The target was the short form salivary protein D7R5 of Anopheles gambiae.

Target sequence: VSDCVRHVSESARNTVCDVRQYRVTKGVEADRYVQCFMTALGFADESGSIQRSNVLTALDAVETHDGVYTDAVDVCLSKAKKLPGTERSGSFFSCMLRTESAQNFRDAVELQELRVASKWPEGERFDRSKVQLMMRELNSQLRC

Starting minibinder sequence: SAAELEREALSYFVNRYRELRAEARAGSEAGREEADSFHRRALRFFRRNGLPEGLRLFLERVD

Predicted starting complex, target first:
């Protein structure tokens, strides 16, 4: 995930910080960045197809609702499927953030980033405060 | 936007519900229950996401 900034030009560098603060703007560079980090999390494959089961597994790990996020995922998958592969991750990411499941999705993305970076102990339960503290350090390294 | 979410959700739920309903008319009781459950889930989605116009349009388009 940390090397995904390579997809963003100097003139659009604020796009990285906007995405990491869940303020996604439309654009090719935002789509490239989101595709890169979604792929690194295992939420997308190389063709841009969103990996439903991996997304749901990550949401299960941070669940604060009785599975209501499943319909949000399916709505957002349906939307993303209508787009070229390079735009699917950006579309899906933005779509989830507009649903009532947005907080569960933010939590899932952040915990998953820590897991793939080997910064979250195996078997440790989700703790939003701890995740957010660790995410501040990662964002600081990106000058966000 | 709320309008974008509403449009996409409406397309998804209407199309999928119509498919399930068509399968239920083919005579399966399990298919009928699946369609009824999906209908309730669609209503829940529009309510929880604050999409009252989407809720109204969903009901109009599936009957």
């Amino acid at each position: 995930v940390s090397d995904c900034v390579r997809h963003v030009s100097e003139s659009a560098r604020n796009t990285v910080c906007d995405v990491r603060q869940y303020r996604v703007t439309k654009g090719v560079e935002a789509d490239r960045y989101v595709q890169c980090f979604m792929t690194a999390l295992g939420f997308a494959d190389e063709s841009g197809s969103i990996q439903r089961s991996n997304v749901l597994t990550a949401l299960d790990a941070v669940e604060t609702h009785d599975g209501v996020y499943t319909d949000a995922v399916d709505v957002c998958l349906s939307k993303a499927k209508k787009l070229p592969g390079t735009e699917r991750s950006g579309s899906f990411f933005s779509c989830m953030l507009r649903t009532e499941s947005a907080q569960n999705f933010r939590d899932a993305v952040e915990l998953q980033e820590l897991r793939v970076a080997s910064k979250w102990p195996e078997g440790e339960r989700f703790d939003r405060s701890k995740v957010q503290l660790m995410m501040r350090e990662l964002n600081s390294q990106l000058r966000c | 936007s709320a309008a974008e979410l509403e449009r996409e959700a409406l397309s998804y739920f209407v199309n999928r519900y119509r498919e399930l309903r068509a399968e239920a008319r083919a005579g399966s009781e399990a298919g009928r229950e699946e369609a009824d459950s999906f209908h309730r889930r669609a209503l829940r989605f529009f309510r929880r996401n604050g999409l009252p116009e989407g809720l109204r349009l969903f009901l109009e388009r599936v009957d």

All structures and changes in binding described here were computed, not measured.

Grafting Ser11 to Asp and Gly31 to Ala onto the starting binder slightly improved its predicted grip. In the first helix, Ser11 had only grazed the target's Lys82, whereas the negatively charged Asp formed a salt bridge with it. Position 31, in the second helix, made no lasting contact in either form. The bridge was the likelier cause, though the replacements were not tested apart. Both entered the running best.

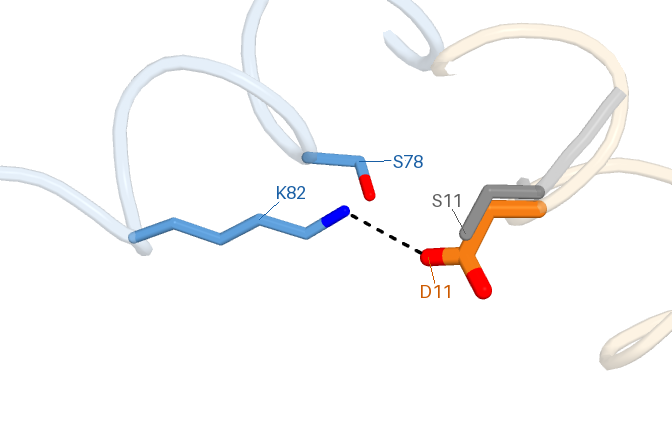
Ser11 to Asp beside target Ser78 and Lys82, with the old side chain gray, the new one orange and target residues blue. The close-ups each come from a single predicted structure, whose polar contacts are dashed; the text counts only contacts that most of the models share.

With Ser1 to Gln and Tyr12 to Glu, the binder was predicted to bind far less tightly. Ser1, at the chain's tip, had merely brushed target Arg98, but Tyr12 in the first helix had rested against target Asp74, Val75 and Ser78. The candidate could not be placed reliably on the target and was dropped. Losing the broad ring and bringing a negative charge toward Asp74 offered a plausible explanation.

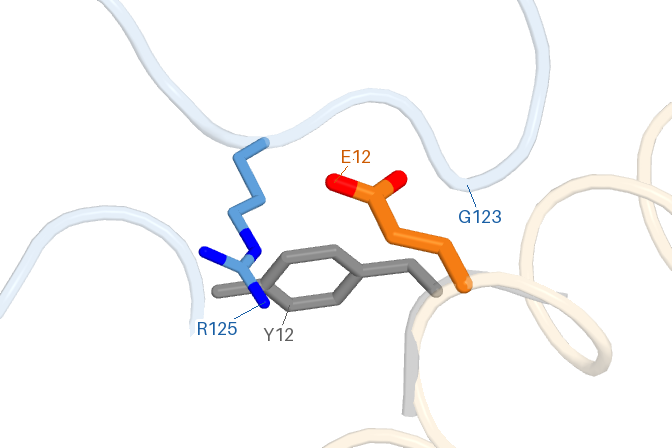
Tyr12 to Glu, with the old binder laid onto the new pose and target Gly123 and Arg125 drawn.

The expected effect of Leu55 to Glu on affinity was negligible. Neither side chain engaged the target from this site in the third helix. A new salt bridge between binder Arg48 and target Asp66 brought no evident benefit, and Leu55 stayed.

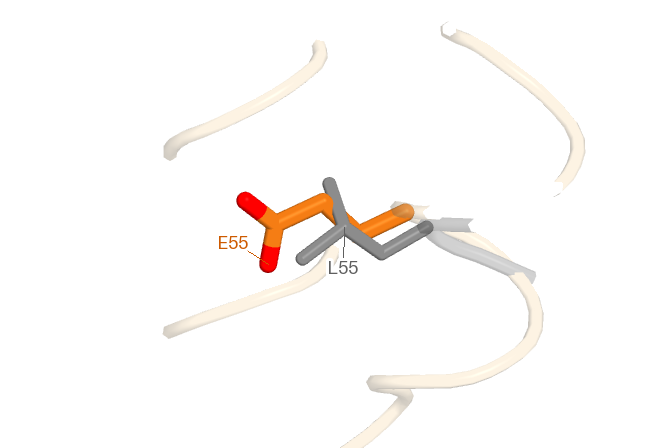
Leu55 to Glu, with no target residue near enough to draw.

Against the running best, the Arg41 to His variant lost on predicted affinity. From the second helix, Arg41 had both leaned on target Asp71 and paired with its charge. The shorter, largely neutral His kept the touch without the salt bridge, and binder Phe13 also parted from Asp71. This acid seemed to favor a long, positive partner, and Arg41 remained.

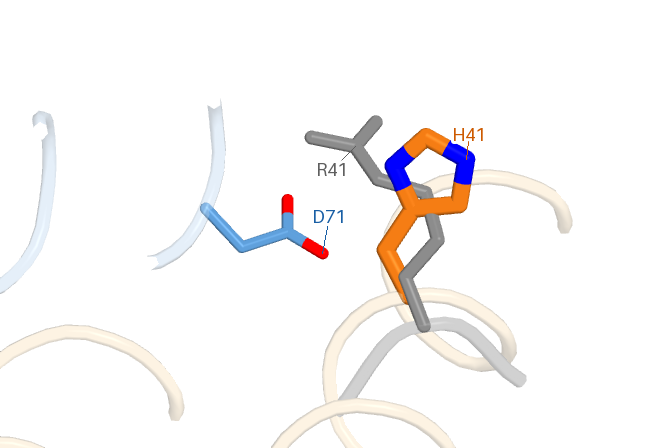
Arg41 to His beside target Asp71.

Introducing Ser1 to Asp, Asp11 to Asn and Ser37 to Arg into the running best loosened its modelled grip. Position 1 still only skimmed target Arg98, and position 37 in the second helix stayed out of contact. Asn11, similar to Asp in shape but uncharged, gave up the bridge to target Lys82. Target Asp71 also lost its packing with binder Arg41 and its bridge to binder Arg44. Either site could have accounted for the decline, and none of the replacements was kept.

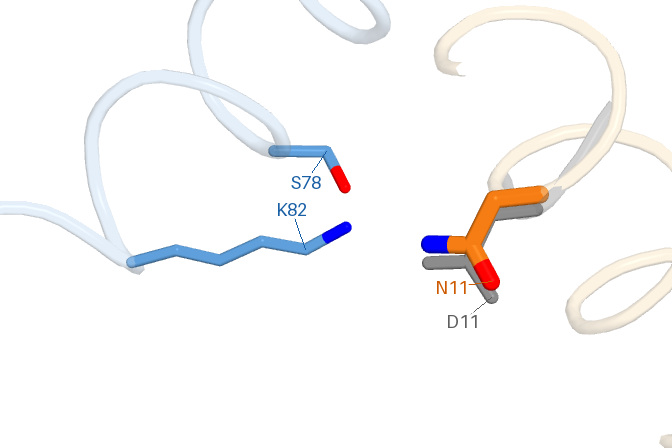
Asp11 to Asn beside target Ser78 and Lys82.

With Ala2 to Gln, Arg41 to His and Arg48 to Tyr, the binder appeared in the model to bind less tightly. Position 2 stayed at the fringe of target Arg98. His41 offered target Asp71 a hydrogen bond in place of a salt bridge, and binder Phe13 again lost that residue. In the second helix, Tyr48 traded a bridge to target Glu100 for a hydrogen bond to its backbone and contact with target Val68. His41, already unfavorable alone, was the chief suspect, and the candidate was set aside.

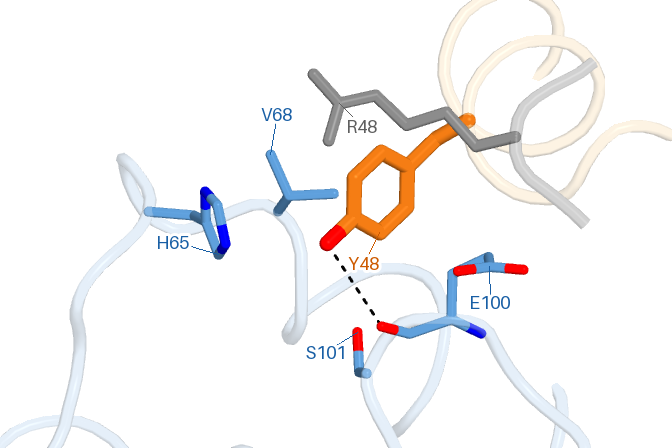
Arg48 to Tyr among target His65, Val68, Glu100 and Ser101.

The computed effect of Leu5 to Trp on affinity was detrimental. Leu5, in the first helix, had lain against target Thr99, and the larger ring reached Arg98 as well. However, binder Ala9 left target Val75, while binder Asp11 and Arg44 lost their bridges to target Lys82 and Asp71, respectively. The added bulk may have shifted how both helices sat. Leu5 was retained.

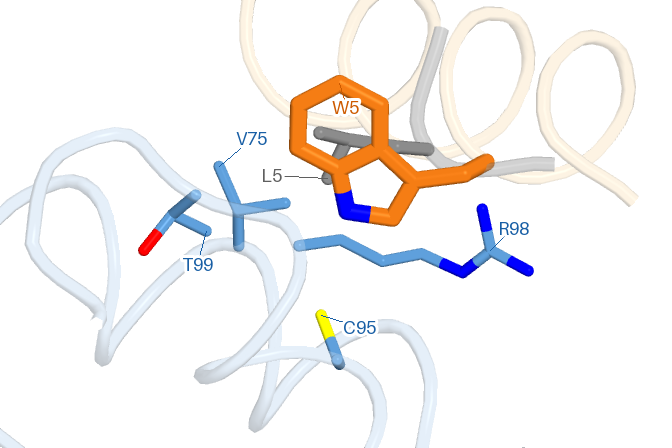
Leu5 to Trp among target Val75, Cys95, Arg98 and Thr99.

Against the running best, the variant carrying only Arg48 to Tyr roughly tied on predicted affinity. Its ring met target Val68 and Glu100, and it hydrogen-bonded to the Glu100 backbone, apparently offsetting the lost salt bridge. This strengthened the case against His41 in the earlier combination. Arg48 stayed.

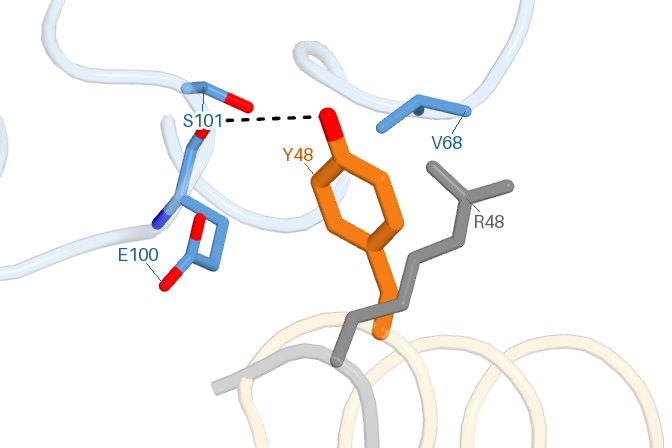
Arg48 to Tyr beside target Val68, Glu100 and Ser101.

Grafting Ala2 to Tyr and Glu4 to Tyr onto the running best greatly loosened its predicted grip. Both lay early in the first helix. Position 2 lost its faint contact with target Arg98, while Tyr4 pressed against target Lys79, Cys95 and Arg98, where Glu4 had only grazed Lys79. These contacts did not explain so large a loss, although an acid may have suited the basic surroundings better. Neither replacement was kept.

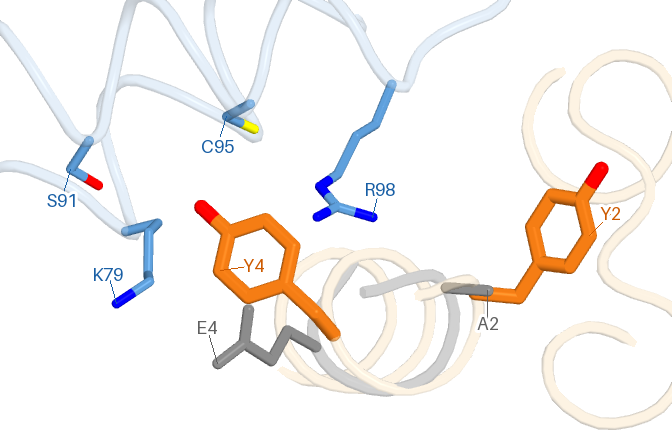
Glu4 to Tyr and Ala2 to Tyr, with target Lys79, Ser91, Cys95 and Arg98.

With Glu8 to Asp, the binder was predicted to bind more tightly. Shortening this first-helix side chain by one carbon preserved its charge and its packing against target Lys79, but moved its salt bridge from target Lys82 to Lys79. Since binder Asp11 already paired with Lys82, the gain plausibly came from giving each lysine its own partner. Asp8 joined the running best.

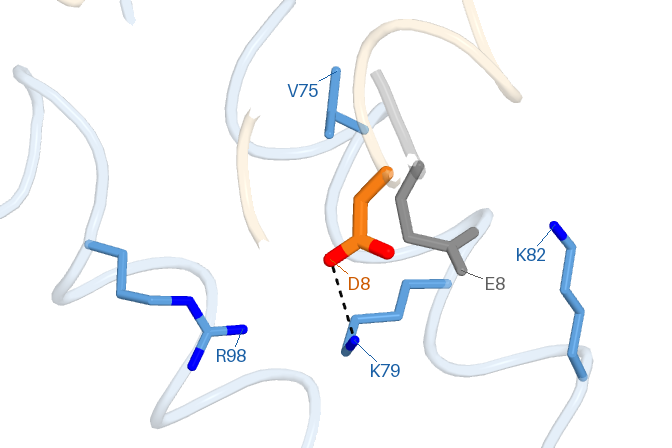
Glu8 to Asp among target Val75, Lys79, Lys82 and Arg98.

From Glu6 to Gln together with Asp63 to Ala, essentially no effect on affinity was expected. Neither site, in the first helix and at the chain's end, held the target before or after. Elsewhere, binder Glu4 gained a bridge to target Lys79 and binder Arg44 engaged target Gly67, while binder Arg48 lost its bridge to target Glu100. The running best stood.

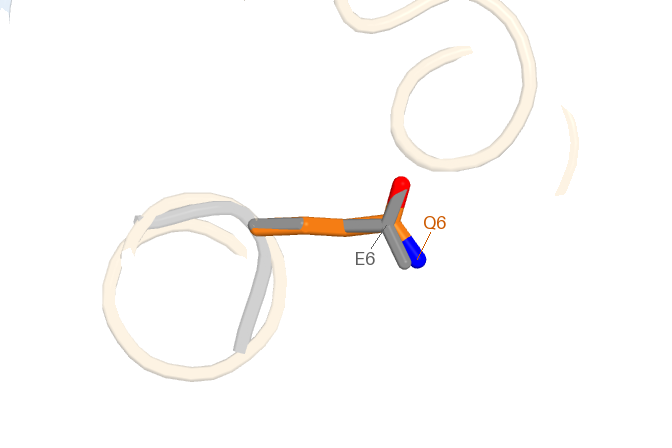
Glu6 to Gln, with no target residue within drawing range.

Against the running best, the Phe38 to Leu variant came out about level on computed affinity. Neither residue made steady contact from this second-helix position. Binder Arg44 gained a hydrogen bond to the backbone of target Gly67, perhaps balancing binder Arg48's lost packing with target Val68 and bridge to Glu100. Phe38 remained.

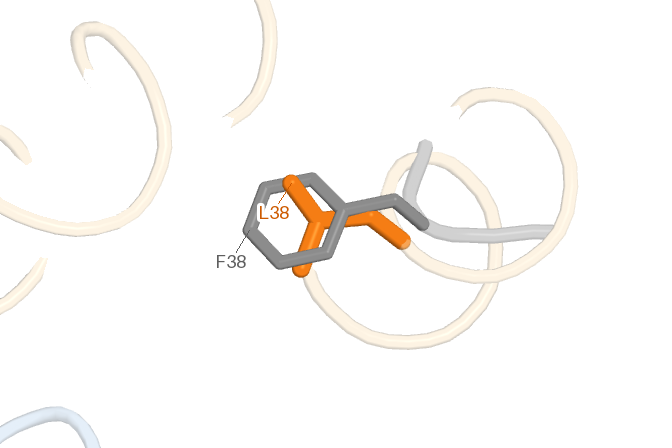
Phe38 to Leu, with no target residue close enough to show.

Placing Glu33 to Arg in the running best left its modelled grip about unchanged. The charge reversal lay in the second helix, clear of the target. Binder Glu4 and Asp8 gained bridges to target Lys79 and Arg98, respectively, and binder Arg48 settled against target Glu100, yet these additions brought no clear advantage. The replacement was not adopted.

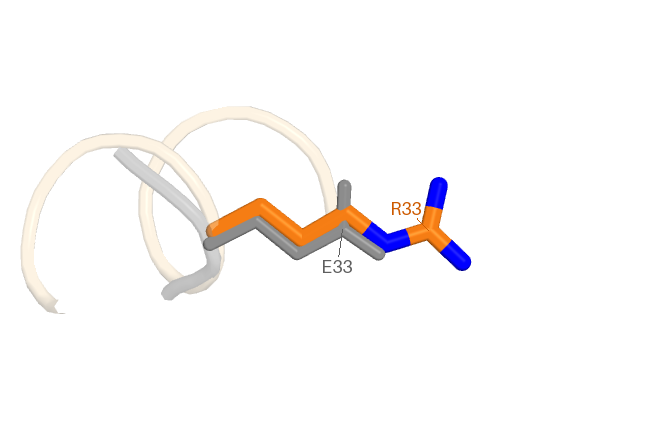
Glu33 to Arg, with no target residue near enough to appear.

With Leu5 to Phe and Asp11 to Ser, the binder was expected to bind far less tightly. Phe5 touched target Cys95 as well as Thr99, but Ser11 forfeited the bridge to target Lys82. Binder Glu4 lost its bridge to target Arg98, and binder Arg44 moved from target Asp71 to Asp66 and Val68. A ring at position 5 and a neutral residue at 11 had each accompanied earlier losses, so both may have contributed. The candidate was discarded.

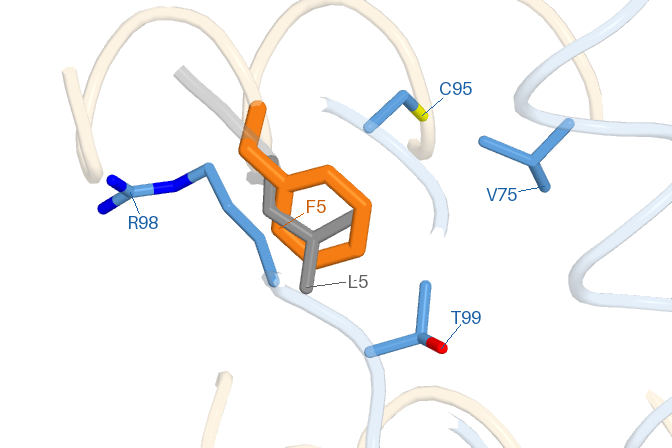
Leu5 to Phe among target Val75, Cys95, Arg98 and Thr99.

The predicted effect on affinity of Glu6 to Gln, Leu43 to Pro and Asp63 to Ala was slightly beneficial. None of these positions steadily touched the target before or after. Binder Glu4 gained a bridge to target Lys79, but it had also done so with Gln6 and Ala63 alone, to no advantage. That comparison pointed to Pro43 in the second helix, although proline usually strains a helix and the contacts did not explain the gain. All three were kept.

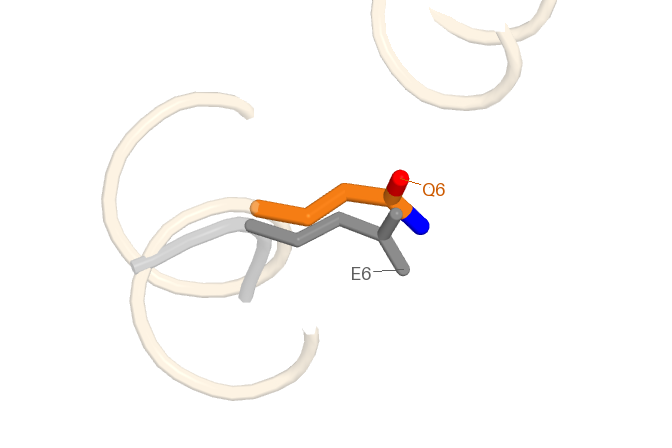
Glu6 to Gln, with no target residue close enough to draw.

This candidate was the overall best, with predicted binding far better than that of the start. It carried Glu6 to Gln, Glu8 to Asp, Ser11 to Asp, Gly31 to Ala, Leu43 to Pro and Asp63 to Ala.

Final sequence: SAAELQRDALDYFVNRYRELRAEARAGSEAAREEADSFHRRAPRFFRRNGLPEGLRLFLERVA

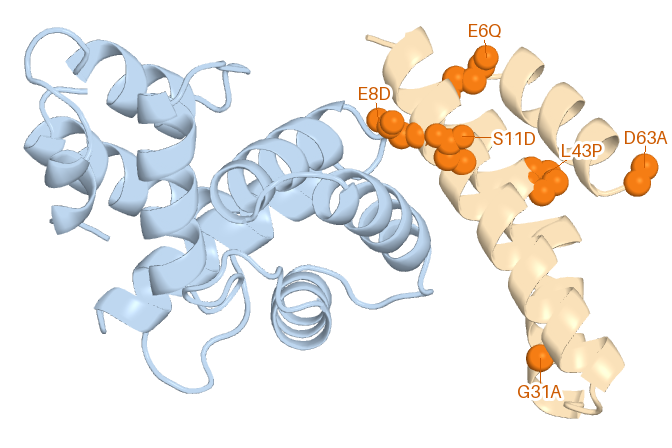
The whole final complex, with the target pale blue, the binder pale orange and side chains that differ from the start as orange spheres.

The predictions favored a binder that covered target Val75 and its neighbors with small Ala9 and aromatic Tyr12, Phe13 and Phe45, though of these only Tyr12 was varied. On one side, they favored acids at binder positions 4, 8 and 11 facing target Lys79, Lys82 and Arg98, with Asp preferred to Glu at 8, and a moderately sized Leu5 against target Thr99. On the other, they favored positive binder residues Arg41 and Arg44 around target Asp71. Binder Asn49 held the backbone of target Glu100, while position 48 accepted Arg or Tyr. The changes to avoid were His at 41 and a bulky ring at 5 and, on the less certain evidence of combined replacements, a neutral residue at 11, Glu at 12 and tyrosines at 2 and 4.